# Minibinder edits against an Oscillospiraceae Cof hydrolase

The target is a Cof-type hydrolase of the haloacid dehalogenase (HAD) superfamily, subfamily IIB, from Oscillospiraceae.

Target sequence: MKKIMFFDVDGTLIPEDGDHVVPESTFEALRLARKAGNLLFVNTGRTPVMVGEKIRSMGFDGFICGCGTYIECGGRELFYNRLSREFCLSVAETVRKYDGCPMYEHRGGIFSDPKTRRIEPVCGIHDSLGINGLSDNRTVYDDDFIFDKFVLSFDEKTDLEHLRPKIEEDFAWIERGETFAELVPKNCSKATGIDFVRERLGLERGQCYAIGDSLNDLPMFSAVGTSISMGNGEMLAPYADYVTDDIHADGLYKAMEHFGFFEE

Starting binder: MTFKELFKKIQEAVDKYGSLEDKVKAVRALIEQYAADNGIKDVDIPDAQLEVIIRIVNSKNPDSAYFVLQILDEIL

The predicted pose of the binder on its target:
Amino acid sequence: MKKIMFFDVDGTLIPEDGDHVVPESTFEALRLARKAGNLLFVNTGRTPVMVGEKIRSMGFDGFICGCGTYIECGGRELFYNRLSREFCLSVAETVRKYDGCPMYEHRGGIFSDPKTRRIEPVCGIHDSLGINGLSDNRTVYDDDFIFDKFVLSFDEKTDLEHLRPKIEEDFAWIERGETFAELVPKNCSKATGIDFVRERLGLERGQCYAIGDSLNDLPMFSAVGTSISMGNGEMLAPYADYVTDDIHADGLYKAMEHFGFFEE
Amino acid sequence: MTFKELFKKIQEAVDKYGSLEDKVKAVRALIEQYAADNGIKDVDIPDAQLEVIIRIVNSKNPDSAYFVLQILDEIL
Repeated sequence: MKKIMFFDVDGTLIPEDGDHVVPESTFEALRLARKAGNLLFVNTGRTPVMVGEKIRSMGFDGFICGCGTYIECGGRELFYNRLSREFCLSVAETVRKYDGCPMYEHRGGIFSDPKTRRIEPVCGIHDSLGINGLSDNRTVYDDDFIFDKFVLSFDEKTDLEHLRPKIEEDFAWIERGETFAELVPKNCSKATGIDFVRERLGLERGQCYAIGDSLNDLPMFSAVGTSISMGNGEMLAPYADYVTDDIHADGLYKAMEHFGFFEE
Repeated sequence: MTFKELFKKIQEAVDKYGSLEDKVKAVRALIEQYAADNGIKDVDIPDAQLEVIIRIVNSKNPDSAYFVLQILDEIL
């Protein structure tokens, strides 16, 4: 029976502790699973432009990006949750009114709001992406401004008391740090992305596996028949059906071997 | 060298040196050593990229380490 594995990126495919090198056992596991006729999908909060060549060159069959806002298989778009330009402008106006510092993420680029741009880490990562050719002074005032999800940074000037409830009408608020959050349309998640792929490919839930390392992977665990926590995913482990070894101890390879991904 | 050790050394260099030029030189050396320690060869990091990292660190934001790590993941 054909199986499909959904992989988180950070802490699952790529170490987060200062070793930016994909383990050799991970490359081998992916190769063996493909040879056995199984399907391999990335499931990430990153938009397509932020999924770099390091990951794209590993031989995945498809990508669920932006927490389910964009889905591709075999290089072809299968799904895109396109927000209207009018809605995107309305959100941007609300964020500006309450002094949020946003980075709006679109499958094709990143947009800022120059009137509220002030919080260095978010401004810095936006500028870093521009150095790499992903943004070229793109702003909410551009004629093509639209976004799929966004990062919101905030400080003492930001009126979160009024901003957060308004944004939460249409977006899930995913806390990521002390001074920023990720905002994803409520109709999209890592779980809805898995549901879409399963239905499109005619697979049953029991054929679906997910592997991750952090609590932001909980949604995809709810969408599969078998959930797997990396050994480095200490907080995620109690919610998983299976806990494999640490990323540095061939954990991904061991999990895939355990569940028969190398068997035709 | 771990990323946590690298980040601390970058903070120290940013605090120690007064000129941007000296900060860039120090941070470049630190990141190149970090890359070498992790088996990453032939890094070529633009001064503009190092200046962005310096800005993030100099901001003293409690989430600065997260964002610097994201940048390094992209460029290394």

All structures and binding outcomes here are computed predictions, with no assay behind them.

## Helices 3 and 4 along the target's Glu120 to Asn132 helix

With Ile56Trp, Tyr66Ala and Glu74Tyr, the binder is predicted to hold the target far less firmly than the starting design, which remains the incumbent. Trp56, on helix 3, reaches more of the target helix than isoleucine does. On helix 4, however, Ala66 gives up the hydrogen bond to target Arg176 and the contact with Phe180, while Tyr74 trades a salt bridge with target Arg46 for contact with Met50 and Leu134. Those losses may outweigh the added packing.

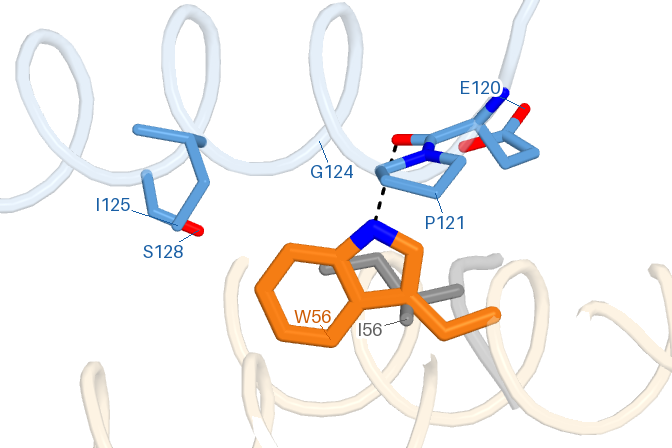
Ile56Trp near target Glu120, Pro121, Gly124 and Ile125, with the old side chain gray, the new one orange and target residues blue. Dashes in these pictures mark polar contacts in a single prediction; the description keeps to bonds found in a majority of the models.

Ile56Gln plus Ile71Leu renders the modelled binder much less sticky toward the target. Gln56 hydrogen-bonds to the backbone of target Glu120 but leaves Gly124, and Leu71 keeps target Ile125 while losing Ser128. Glycine leaves a shallow spot on a helix surface, which a compact nonpolar side chain plausibly covers better than an amide.

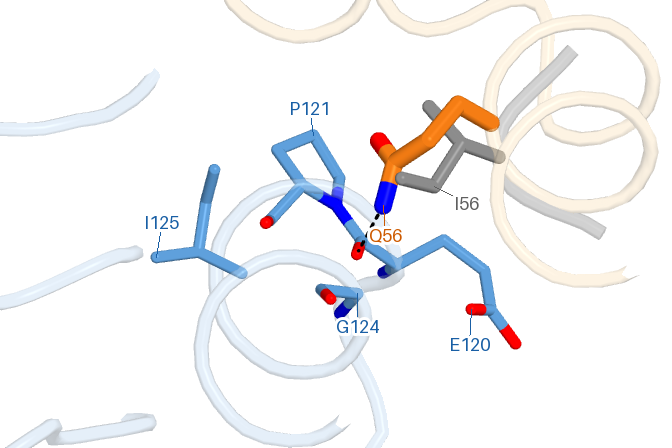
Ile56Gln beside target Glu120, Pro121 and Gly124.

The Val52Ile, Tyr66Phe and Asp73Phe candidate is expected to lose a great deal of affinity. It cannot be placed reliably on the target, so there are no new contacts to interpret. Chemically, it adds bulk opposite target Gly124 and removes both the hydroxyl that bonds to Arg176 and the carboxylate that pairs with Arg46.

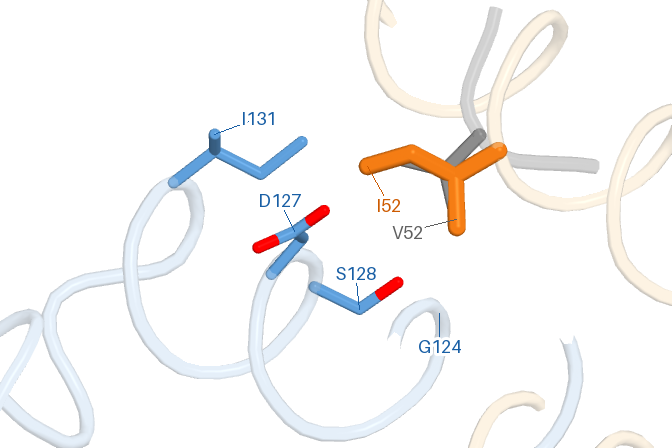
Val52Ile with target Gly124, Asp127, Ser128 and Ile131.

Carrying Gln49Asn, Phe67Leu and Gln70Met, the design is predicted to be a far weaker binder than the incumbent. The shorter Asn49 loses the hydrogen bond to target Ser128 and rests against Ile131. Phe67 spans target Pro121, Val122, Ile125 and Phe180, whereas leucine reaches only Pro121 and Ile125, probably underfilling this hydrophobic patch. Met70, like the glutamine before it, only grazes target Ile125.

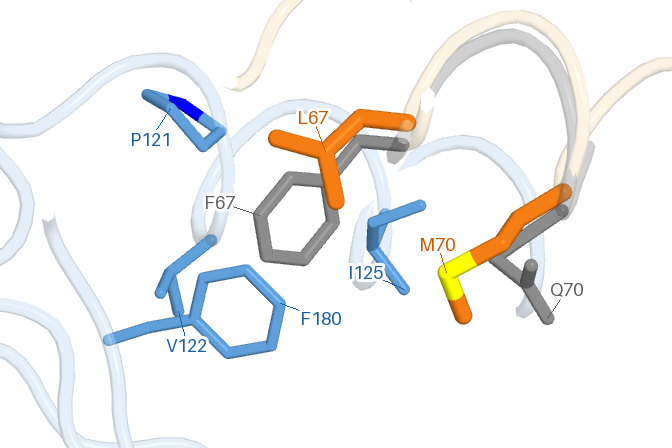
Phe67Leu and Gln70Met with target Pro121, Val122, Ile125 and Phe180.

## The loop between helices 3 and 4, and its flanks

The Asp63Tyr and Asp73Tyr candidate shows sharply reduced binding in the prediction. Binder Asp63 hydrogen-bonds to the backbone of target Glu178 and Thr179 and to the Thr179 side chain. Tyr63 bonds to the target's Arg176 backbone instead, and binder Asn61 loses its own bond to Thr179, suggesting that the small carboxylate organizes this loop. Tyr73 finds target Ile14, His20 and Lys54 but forfeits the Arg46 salt bridge.

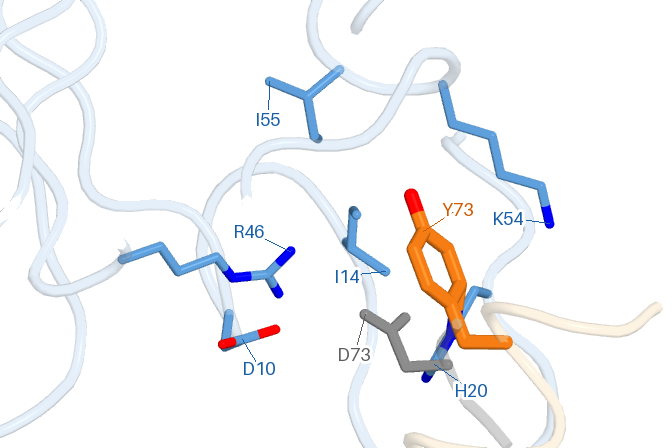
Asp73Tyr among target Asp10, Ile14, His20, Arg46 and Lys54.

With Pro62Ala and Ile71Val, the modelled binder holds the target less firmly. Both side chains shrink: Ala62 keeps target Glu178 but loses Thr179, and Val71 hardly reaches target Ile125 and Ser128. Binder Phe67 also slips off Val122 and Glu74 loses its salt bridge, so the trimming may loosen the fit beyond the edited sites.

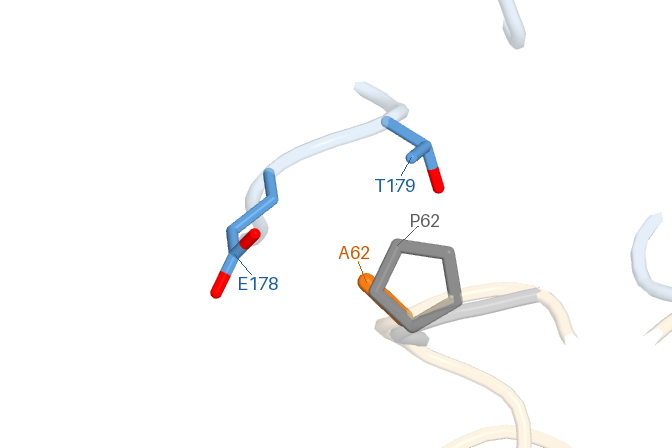
Pro62Ala beside target Glu178 and Thr179.

Together, Val52Thr, Arg55Lys and Pro62Lys make the binder less sticky in the computation. Arg55 forms salt bridges with target Glu120 and Asp127, but lysine only brushes them, perhaps because it lacks arginine's reach and broad guanidinium group. Thr52 still covers target Gly124, now with a more polar side chain. Lys62 gains a salt bridge to target Glu178 and leaves Thr179, an exchange that does not rescue the candidate.

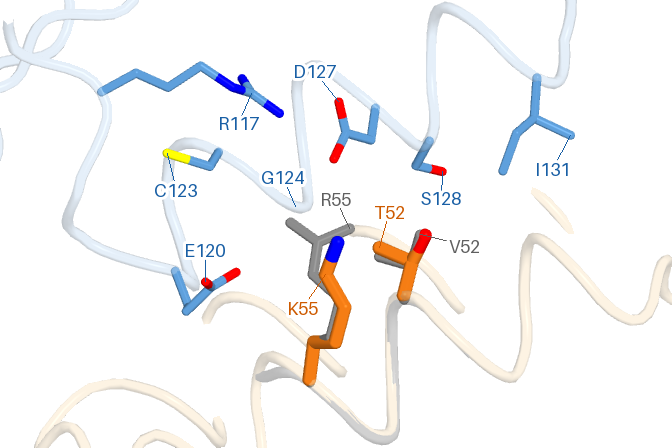
Arg55Lys and Val52Thr facing target Glu120, Gly124 and Asp127.

## Around target Ser128 and His20

The Gln49Glu and Leu69Asn candidate is predicted to gain affinity, and it becomes the incumbent. Glu49 keeps the hydrogen bond to target Ser128, adds one to Asn132 and touches Ile131. Leu69 merely lies against target Glu16 and His20, whereas Asn69 hydrogen-bonds to the Glu16 backbone and to His20. Both edits appear to suit polar surroundings, though their contributions cannot be separated.

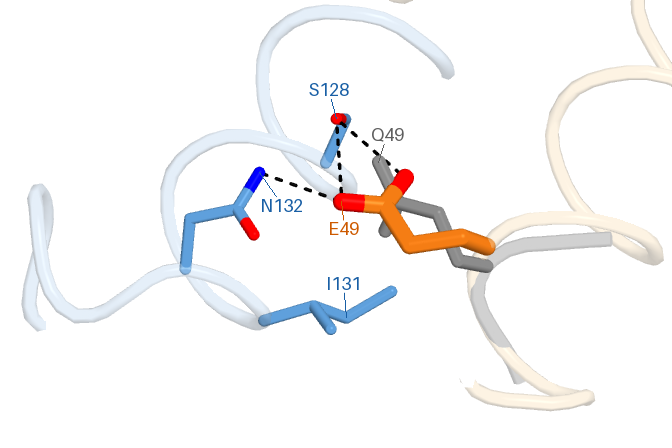
Gln49Glu with target Ser128, Ile131 and Asn132.

Carrying Phe7Tyr, Lys8Ala and Glu74Phe, the design is computed to be a stronger binder than the incumbent, and all three edits carry forward. In the outgoing incumbent, Glu74 only leans on target Leu134, with no Arg46 salt bridge left to lose. Phe74 settles against target Met50, Ile125 and Leu129, natural partners for an aromatic ring. That is a plausible source of the gain, but the helix 1 edits could help indirectly: neither makes lasting target contact, yet binder Phe3 gains a backbone hydrogen bond with target Gly18.

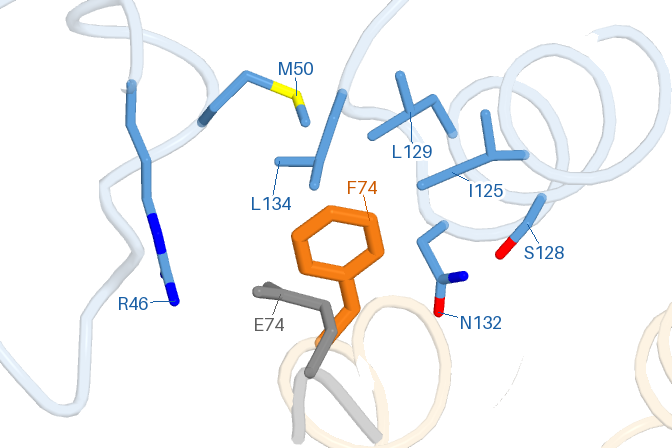
Glu74Phe among target Met50, Ile125, Leu129 and Leu134.

## The target's Gly177 to Phe180 segment

The Tyr34Phe, Asp63Thr and Leu72Val candidate shows greatly reduced predicted binding. Thr63 retains only target Phe180, losing the hydrogen bonds to Glu178 and Thr179. Binder Pro62 lets go of that loop too, and Asn61 loses its hydrogen bond there. Phe34, on helix 2, lacks the hydroxyl that bonds to the target's Gly18 backbone, while position 72 stays marginal. The lost polar anchors are the likely cost.

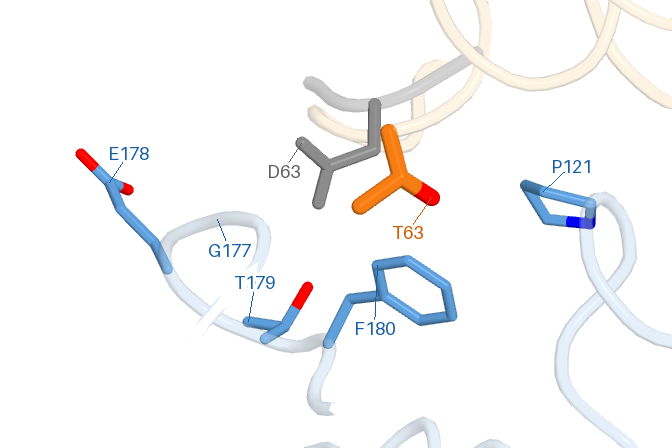
Asp63Thr beside target Gly177, Glu178, Thr179 and Phe180.

With Lys4Asn, Ser59Lys and Asp63Tyr, the binder is expected to hold the target far less firmly. No trustworthy bound arrangement emerges, so only the old contacts offer clues. Lys4 pairs with target Asp17, Ser59 sits against target Glu120, and Asp63 anchors the loop. Every candidate replacing Asp63 fares badly, though always in company with other edits.

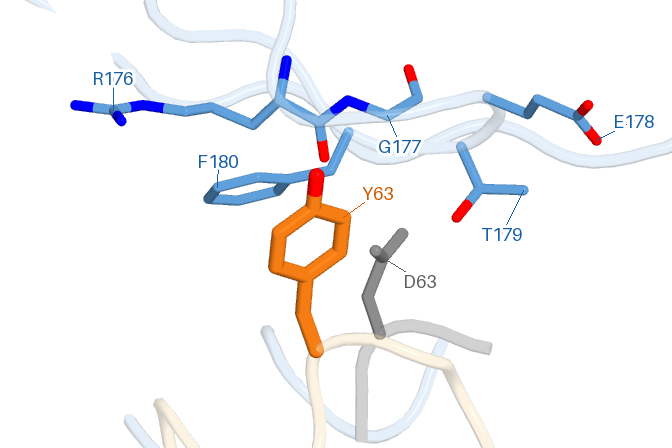
Asp63Tyr with target Arg176 through Phe180.

## Helix 4 near target Asp10, and the start of helix 3

Glu49Gln, Gln70Arg and Asp73Ser render the modelled binder stickier, making this candidate the incumbent. Position 49 returns to glutamine and keeps its bonds to target Ser128 and Asn132, so these need no negative charge. Arg70 exchanges contact with target Ile125 for a salbridge with Asp10, despite lying near the positive Arg46. Ser73 gives up salt bridges to target Arg46 and Lys54 and makes little contact. Pairing with Asp10 may be worth more than those bridges, but no candidate isolates it.

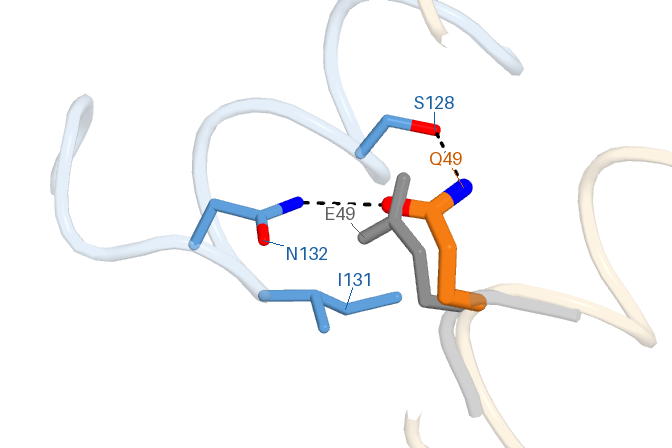
Glu49Gln with target Ser128, Ile131 and Asn132.

The Ala48Phe, Gln49Asn and Arg55Asn candidate is predicted to lose much of its affinity. Phe48 adds target Asp127 to its Ile131 contact, but Asn49 no longer reaches target Asn132. Neutral Asn55 still touches target Glu120 but cannot form salt bridges with it or Asp127. As with Lys55, the result suggests that this acidic pair prefers arginine.

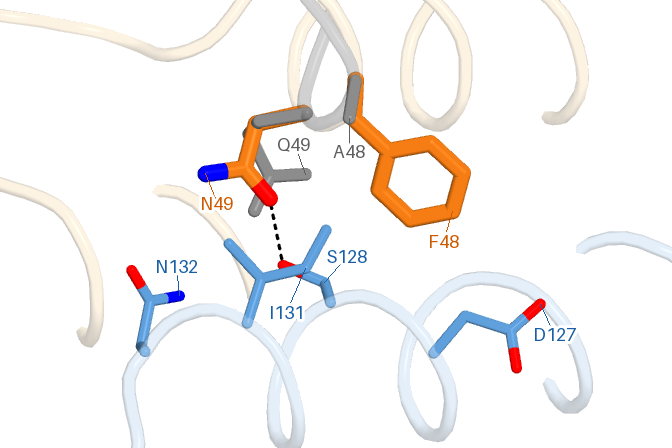
Gln49Asn and Ala48Phe near target Asp127, Ser128, Ile131 and Asn132.

## The hydrophobic surface around target Ile125

Carrying Phe67Leu, Ser73Gln and Phe74Trp, the design is expected to be a weaker binder than the incumbent. Leu67 again loses target Val122. The incumbent's Phe74 lies across target Ile125, Ser128, Leu129, Asn132 and Leu134, and the larger tryptophan picks up Met50 while leaving Ser128, Asn132 and Leu134. Gln73 adds a hydrogen bond to target Asp10, apparently too little to compensate.

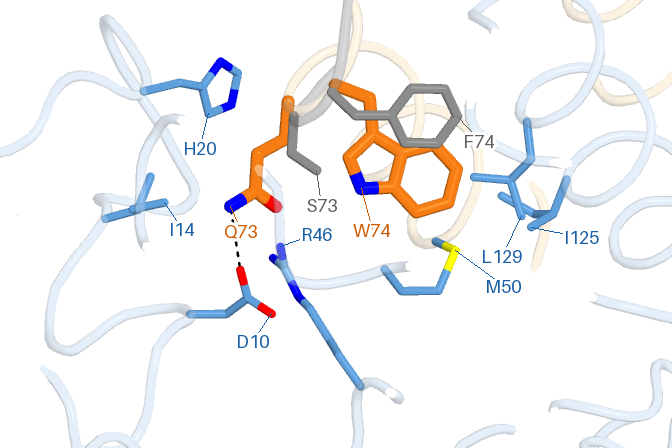
Phe74Trp and Ser73Gln with target Asp10, His20, Met50, Ile125 and Leu129.

The Gln49Asn, Val52Thr and Phe74Asn candidate shows reduced binding in the model. This time Asn49 keeps the hydrogen bonds to target Ser128 and Asn132, and Thr52 stays on Gly124. The clearest change is at Asn74, which retains only target Leu134. A small amide is probably a poor cover for the largely nonpolar surface that the ring occupies.

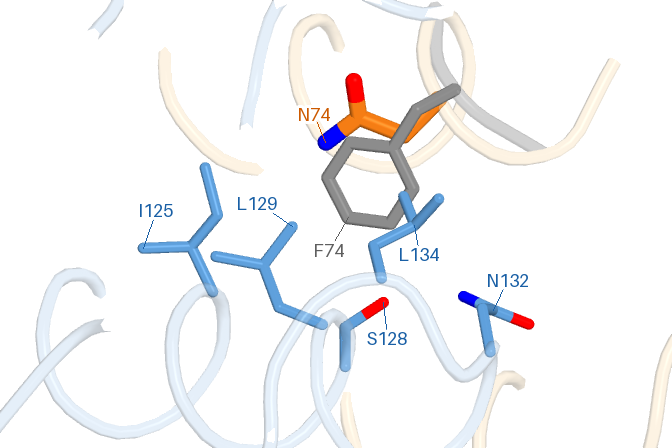
Phe74Asn among target Ile125, Leu129, Asn132 and Leu134.

## The edges at target Asn132 and Glu16 to His20

With Asn38Gln, Gln49Arg and Ile56Leu, the binder's predicted hold on the target is far weaker. Arg49 keeps the bonds to target Ser128 and Asn132 and adds one to the Ser128 backbone, while Gln38 leaves target Gly18 for a bond to the His20 backbone. Leu56 loses target Gly124, and binder Phe67 loses Val122. Poorer central packing may be responsible, though the contacts do not fully explain so large a drop.

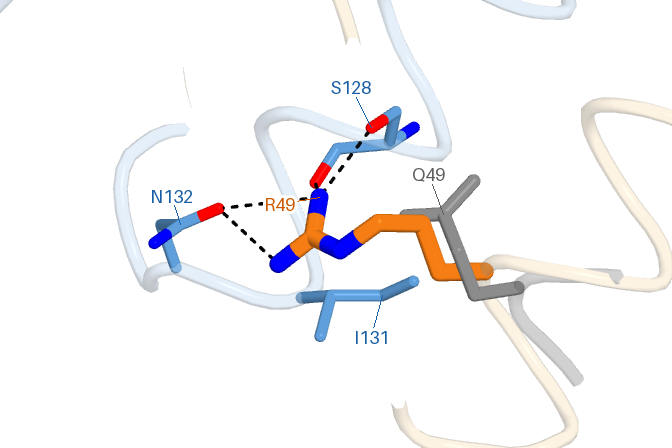
Gln49Arg beside target Ser128, Ile131 and Asn132.

Phe3His, Gln49Arg and Ser73Ile leave the binder much less sticky in the prediction. His3 adds hydrogen bonds to target Asp17 and the Glu16 backbone, Arg49 bonds as in the previous candidate, and Ile73 meets target Glu16 and His20. Meanwhile, binder Ala48 loses target Ile131 and Phe74 loses Ile125. The cause is unclear, but extra hydrogen bonds evidently do not guarantee better predicted binding.

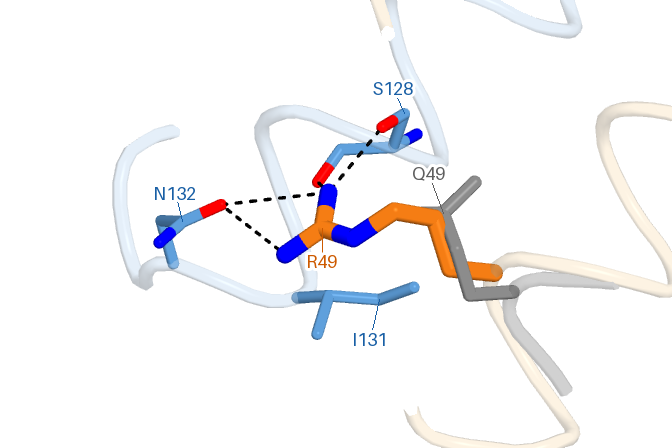
Gln49Arg with target Ser128, Ile131 and Asn132.

## What the target wants from a binder

The best design is the incumbent produced by Glu49Gln, Gln70Arg and Asp73Ser. Its net edits are Phe7Tyr, Lys8Ala, Leu69Asn, Gln70Arg, Asp73Ser and Glu74Phe. It is predicted to bind far better than the start, with a confidently modelled interface.

Final binder: MTFKELYAKIQEAVDKYGSLEDKVKAVRALIEQYAADNGIKDVDIPDAQLEVIIRIVNSKNPDSAYFVNRILSFIL

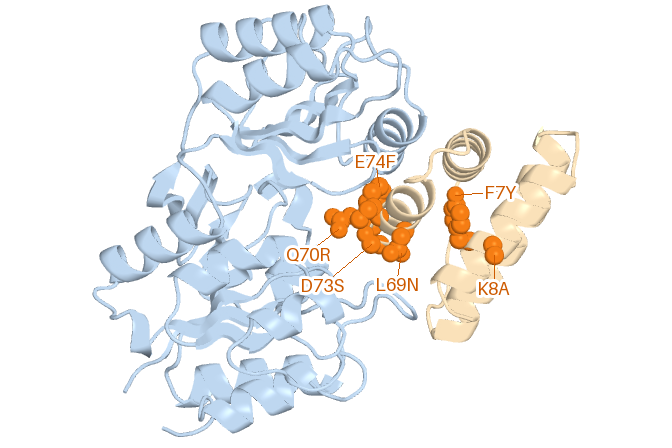
The whole final complex, with the target pale blue, the binder pale orange and side chains that differ from the start as orange spheres.

The predictions favor a closely fitted nonpolar center. Binder Val52 and Ile56 cover target Gly124, Phe67 spans from the target's Pro121, Val122 and Ile125 to its Phe180, and Ile71 and Phe74 cover the surface around target Ile125 and Ser128.

Around that center, they favor polar side chains of particular lengths. Binder Asp63, supported by Asn61 and Pro62, grips target Glu178 and Thr179. Binder Arg55 bridges target Glu120 and Asp127, and glutamine or glutamate at 49 reaches target Ser128 and Asn132. The hydroxyls of binder Tyr34 and Tyr66 bond to target Gly18 and Arg176, respectively. On helix 4, Asn69 suits target Glu16 and His20, and Arg70 pairs with target Asp10, accompanied by a small serine at 73.

The predictions disfavor replacing binder Asp63, Arg55 or Ile56, shrinking Phe67, removing those tyrosine hydroxyls, placing asparagine or arginine at 49, and putting bulky hydrophobic residues at 73. Even conservative swaps such as isoleucine to leucine appear in candidates with much weaker predicted binding. Because every candidate combines edits, each of these preferences is an inference from the combinations tried.